Scientist: The target is a PF05258 family protein from Leptospira: MSIEYHTSTKLTIEQIQILETSILNNRNYNLLETSLQNKFQSENLKFRFNDNHGSFYVEIVQTENGLIVSFRIATKKDRETFLNLVITSLKQKGIHCIFEEI

The starting nanobody is: QVQLVESGGGLVQAGGSLRLSCAASGYIDNIYKMGWYRQAPGKERELVAGIYLRNDITYYADSVKGRFTISRDNAKNTVYLQMNSLKPEDTAVYYCAARSYSPDGKTYWGQGTQVTVSS

This is the structural model for those sequences.
Amino acid sequence: MSIEYHTSTKLTIEQIQILETSILNNRNYNLLETSLQNKFQSENLKFRFNDNHGSFYVEIVQTENGLIVSFRIATKKDRETFLNLVITSLKQKGIHCIFEEI
Amino acid sequence: QVQLVESGGGLVQAGGSLRLSCAASGYIDNIYKMGWYRQAPGKERELVAGIYLRNDITYYADSVKGRFTISRDNAKNTVYLQMNSLKPEDTAVYYCAARSYSPDGKTYWGQGTQVTVSS
């Protein structure tokens, strides 16, 4: 039921927080959960959101191999819309990422 | 324009407790989360704990889970860090941070308060 996308692009914790802020400024998504990840001796934040109607869930986590975006109950259009928000938010900061389904 | 003022630091024996406070003032309506970072000499600043102001979601570094508690006052522009079972490894300058809504996000920092844990 989960569909995952990966980019090898790594973010600093400040860049992850910039992405969080961009998503929260978007009125289509609500934060459900945040946890601090101390994986591989680097600090990350993991975020879980839903859309305003509770139709689907999305989770963002950074690993040592890059960023993973995981969707549950999301249509292809919903997944593409959210991924494009991530890509454009990061591109505005000079960060290029390409997501591949895994 | 957000000002953050930390208080509550000091010298404490291992196993003891301290409570840090961070008072926010100025244009605070746009602040969506606050938290604590710490920096020990010769080390990078690390995130310790955070709290989201709308829904009180909290998060903690693994090294402090079960020992530290972040909270805030109900009416309030003030967050607290209750630090229990302190260890020498907790010795650091502790900084309050607040993050605003915006596409770029801005983090406001306090001046820091020293916490020293003696063995």

All structures and binding effects here come from computation, not measurement.

Numbering sequentially along each chain, take P103D in the binder's CDR3, where proline grazes the target's I18, S22 and N25. How would affinity compare?

Colleague: It is predicted to be higher, so this becomes the baseline. D103 makes no steady contact, though the binder's Y52 now packs against target L24. Removing proline may let the loop settle differently.

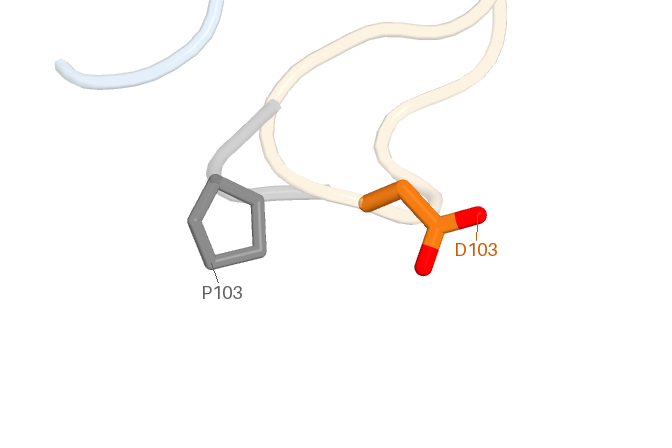
P103D, with the old binder overlaid on the new pose, shows the old side chain in gray and the new in orange, with no target residue (otherwise blue) close enough to draw. Dashes in these pictures mark polar contacts in a single prediction; the text follows the consensus of the predictions, so the two can differ.

Scientist: In CDR2, N55 hydrogen-bonds to the backbone of target L31. Does N55V help, hurt or do neither?

Colleague: It hurts badly in the prediction. Valine only brushes L31, and its side chain cannot hydrogen-bond, which probably explains the loss.

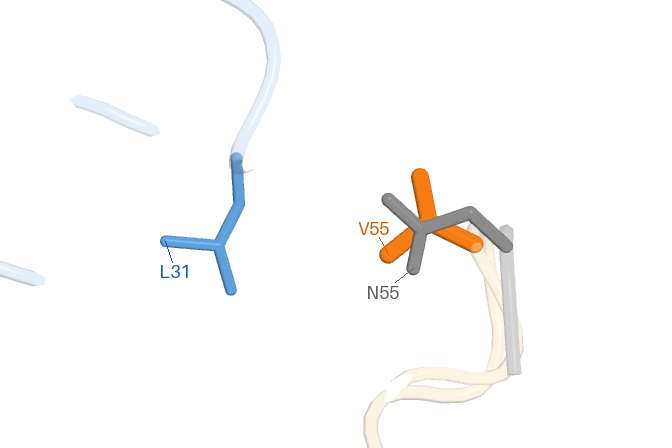
N55V is shown beside target L31.

Scientist: Y32 in CDR1 hydrogen-bonds to target E20 and T21 and packs against both, plus L24. Is Y32N a stronger binder than the baseline?

Colleague: No, it is predicted to be far weaker, with no reliable placement on the target. Asparagine presumably lacks the reach and surface to replace tyrosine.

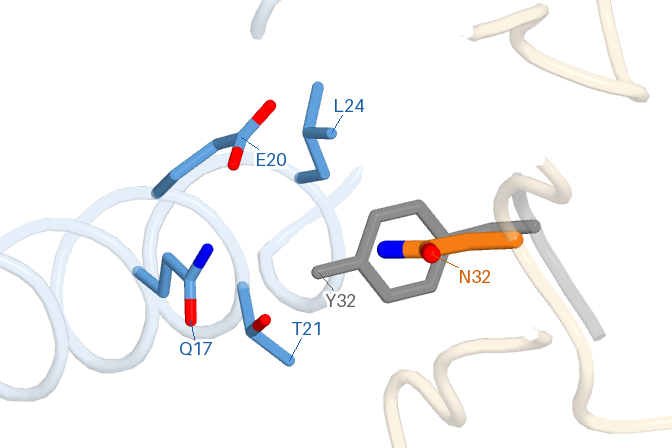
Y32N is shown with target Q17, E20, T21 and L24.

Scientist: D104 in CDR3 rests against target K93 and forms a salt bridge with it. Does D104N bind more strongly?

Colleague: No, predicted binding is about the same, and we keep aspartate. The neutral asparagine only skims target I18, T21 and K93, so that salt bridge seems dispensable.

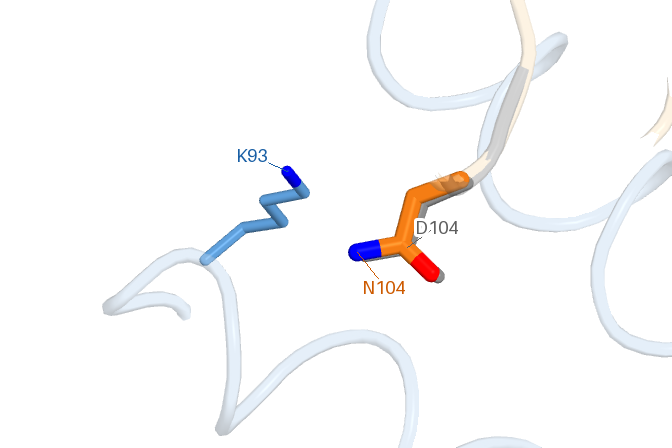
D104N is shown beside target K93.

Scientist: R99 in CDR3 lies against target Q17 and hydrogen-bonds to T21. What would R99D do to affinity?

Colleague: Computed affinity falls sharply, and the binding pose is uncertain. Aspartate is much shorter and brings negative charge toward a helix bearing E14 and E20, so both length and charge may matter.

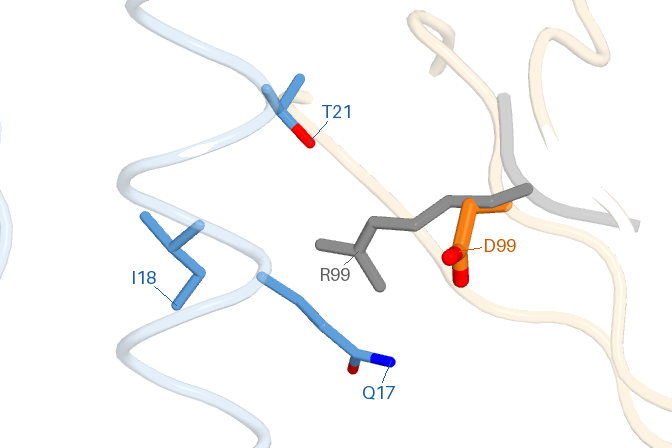
R99D is shown with target Q17, I18 and T21.

Scientist: Back to Y32, with its contacts to target E20, T21 and L24. How do you rate Y32W?

Colleague: As very harmful, by prediction. No dependable pose emerges. Tryptophan is aromatic but bulkier and lacks the hydroxyl, so a ring alone seems insufficient.

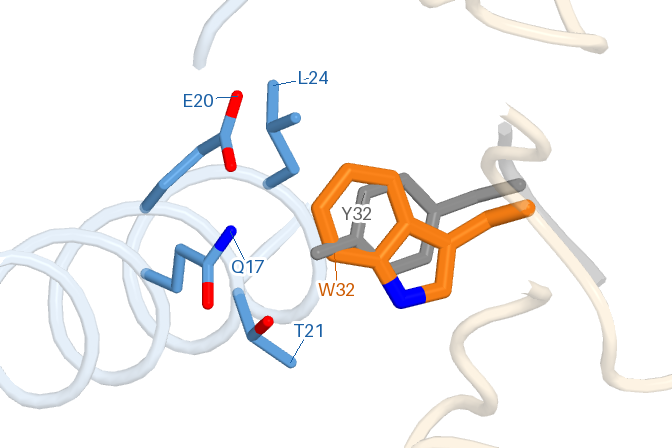
Y32W is shown with target Q17, E20, T21 and L24.

Scientist: Does Y32L, replacing that same hydrogen-bonding ring, beat the baseline?

Colleague: No, modelled binding is much weaker. Leucine still packs against target T21 and L24, and the binder's R99 gains a hydrogen bond to Q17. But position 32 loses E20 and both hydrogen bonds, which hydrophobic packing apparently cannot replace.

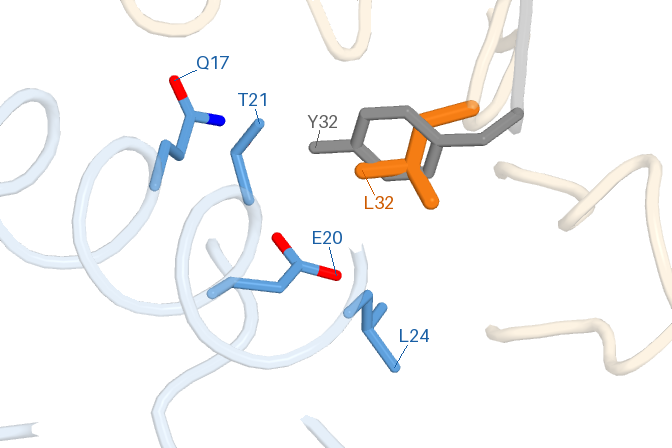
Y32L is shown with target Q17, E20, T21 and L24.

Scientist: D56 in CDR2 has no steady target contact. Is D56G a stronger binder?

Colleague: Yes, it is predicted to be stronger and joins P103D in the baseline. Glycine makes no steady contact either. Elsewhere, the binder's K33 gains a hydrogen bond to target Q17, and its L47 a backbone hydrogen bond to target E43, although binder E46 also nears the like-charged E43. Extra loop flexibility or one less negative charge may help.

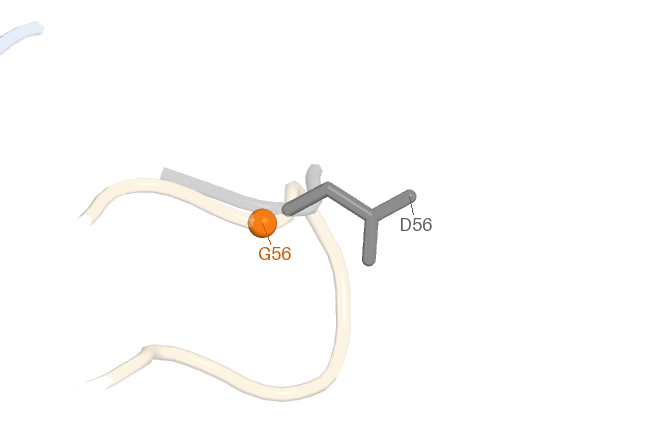
D56G is shown with no target residue close enough to draw.

Scientist: Y59 in CDR2 packs against target T34 and L45. Where would Y59W leave affinity?

Colleague: Far lower, in the prediction. Tryptophan keeps T34 but trades L45 for L36, and the three interactions that arrived with D56G disappear. The larger ring may nudge the binder out of position.

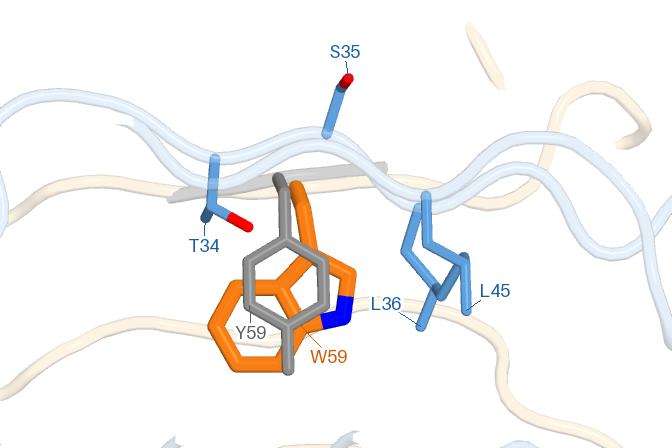
Y59W is shown with target T34, S35, L36 and L45.

Scientist: With G56 in place, Y32 still has both hydrogen bonds and its packing. Does Y32W help or hurt on this baseline?

Colleague: It is again predicted to hurt badly. This time tryptophan packs against target E20, T21 and L24, but makes neither hydrogen bond. The binder's K33 also stops packing against E20, and R99 loses hydrogen bonds to T21 and the Q17 backbone, suggesting the disturbance spreads.

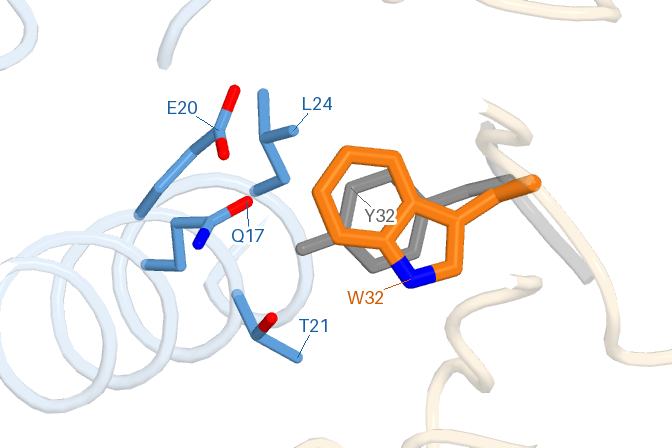
Y32W in the G56 background is shown with target Q17, E20, T21 and L24.

Scientist: What about Y32T, swapping that tyrosine for a small residue with a hydroxyl? Is it stronger than the baseline?

Colleague: No, computed binding is far weaker. Threonine hardly reaches target T21, and K33 and R99 lose the same contacts as with tryptophan. The hydroxyl probably needs the ring to carry it far enough.

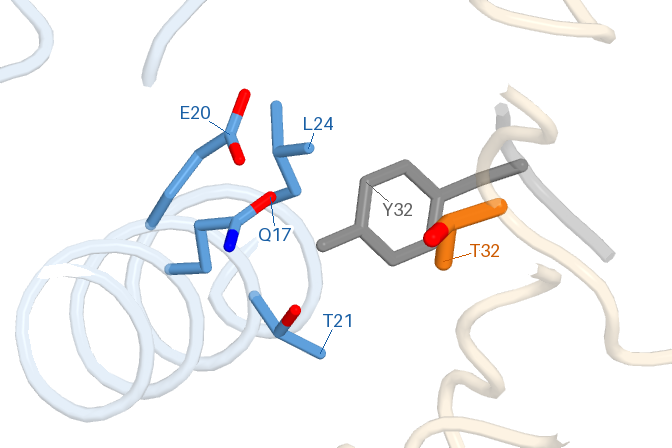
Y32T is shown with target Q17, E20, T21 and L24.

Scientist: Next door in CDR1, K33 hydrogen-bonds to target Q17, packs against E20 and forms a salt bridge with it. Does K33A bind more strongly?

Colleague: No, it is expected to be much weaker, and its placement is unreliable. Alanine has neither the length nor the charge for those interactions, which is the likely cause.

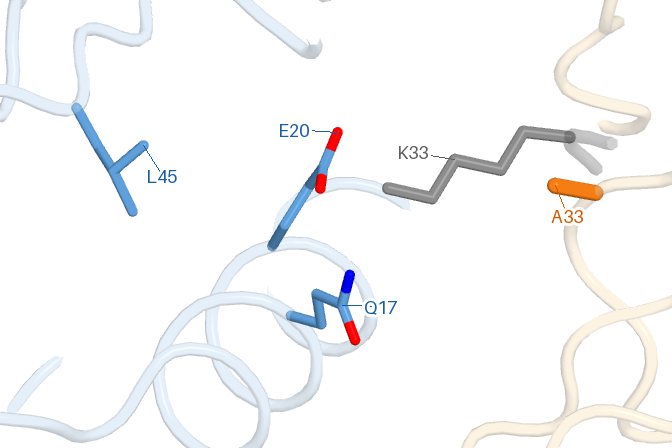
K33A is shown with target Q17, E20 and L45.

Scientist: S100 in CDR3 only grazes target T21. How would affinity compare with S100Y?

Colleague: It is predicted to be higher, so Y100 enters the baseline. Tyrosine also just grazes T21. Meanwhile, the binder loses Y32's hydrogen bond to T21, K33's packing against E20 and R99's hydrogen bond to the Q17 backbone. The contacts don't explain this gain.

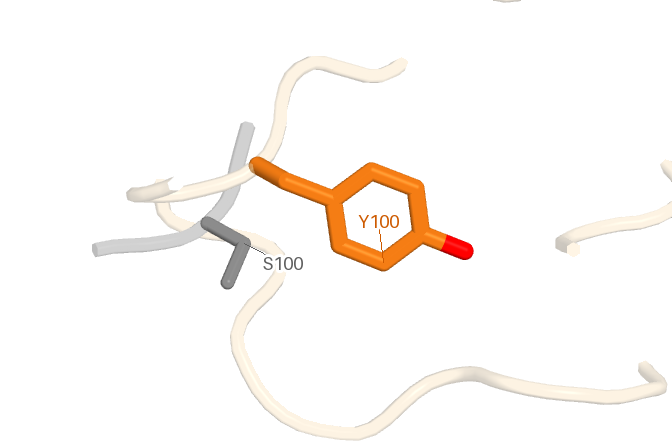
S100Y is shown with no target residue close enough to draw.

Scientist: How do you rate Y59N, at the tyrosine lying against target T34 and L45?

Colleague: It hurts greatly in the prediction, leaving no trustworthy pose. With both a smaller and a larger replacement faring poorly, tyrosine's shape seems to suit these strands.

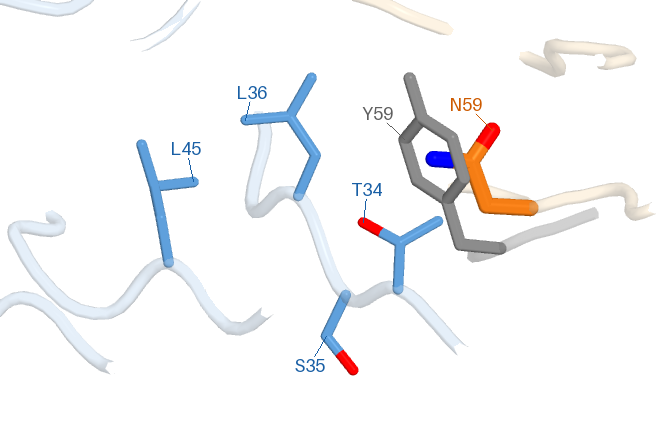
Y59N is shown with target T34, S35, L36 and L45.

Scientist: Y32 now hydrogen-bonds only to target E20, while packing against E20, T21 and L24. Is Y32R stronger than the baseline?

Colleague: No, it is predicted to be far weaker, and no convincing complex results. Arginine could in principle pair with E20, but like the other replacements, it lacks the hydroxyl-tipped ring this spot seems to prefer.

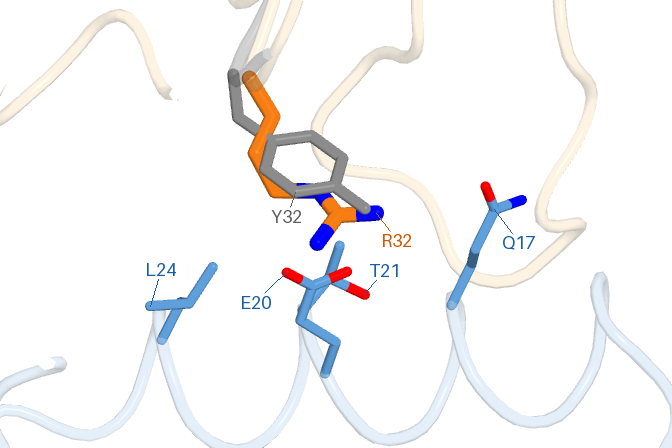
Y32R, overlaid on the earlier design's pose, is shown with target Q17, E20, T21 and L24.

Scientist: T107 in CDR3 has no steady target contact. Is T107D a stronger binder?

Colleague: No, modelled binding is much weaker and the pose is in doubt. Lost contacts cannot explain it. The added charge might unsettle the loop or be repelled by the target's glutamates.

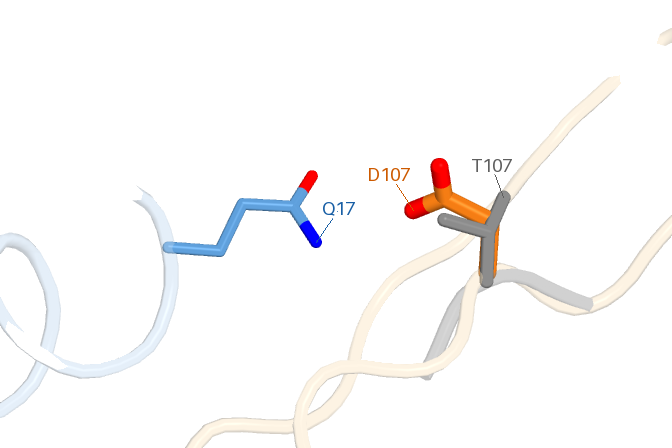
T107D, overlaid on the earlier design's pose, is shown with target Q17.

Scientist: Which design is best overall?

Colleague: D56G+S100Y+P103D, which has a confidently modelled interface and is predicted to bind far better than the start: QVQLVESGGGLVQAGGSLRLSCAASGYIDNIYKMGWYRQAPGKERELVAGIYLRNGITYYADSVKGRFTISRDNAKNTVYLQMNSLKPEDTAVYYCAARYYSDDGKTYWGQGTQVTVSS

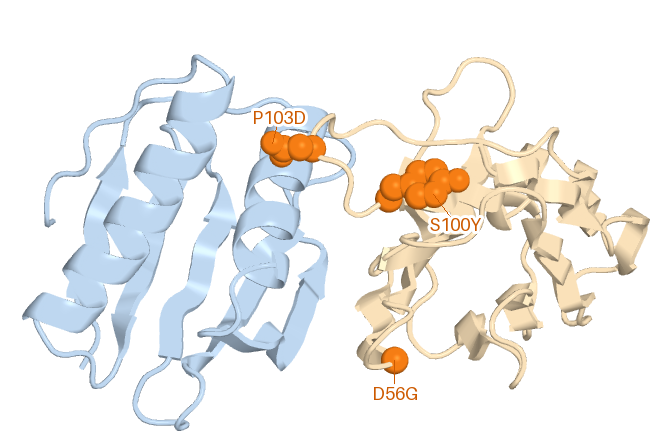
The final complex shows the target in pale blue, the binder in pale orange and the side chains changed from the start as orange spheres.

Scientist: So what does this target want from a binder?

Colleague: Against the helix bearing target Q17, E20, T21 and L24, the predictions favor tyrosine at binder position 32 and long, positive side chains at 33 and 99. In the final model, K33 pairs with E20, while R99 hydrogen-bonds to Q17 and pairs with E43. Along the target's strands, they favor Y59 against T34 and L45, and a hydrogen-bonding asparagine at 55.

The binder's Y52 links target E20 to L31 and T34, I57 covers L31 and L32, L47 meets L36, and Y37 bonds to E43, though no step tests these four.

The predicted gains come from loop positions that initially make little contact: glycine at 56, tyrosine at 100 and aspartate at 103, which ends up paired with target K93. The charge at 104 looks optional. The predictions argue against replacing Y32, resizing Y59, stripping the polar side chains from 33 or 55, and putting aspartate at 99 or 107.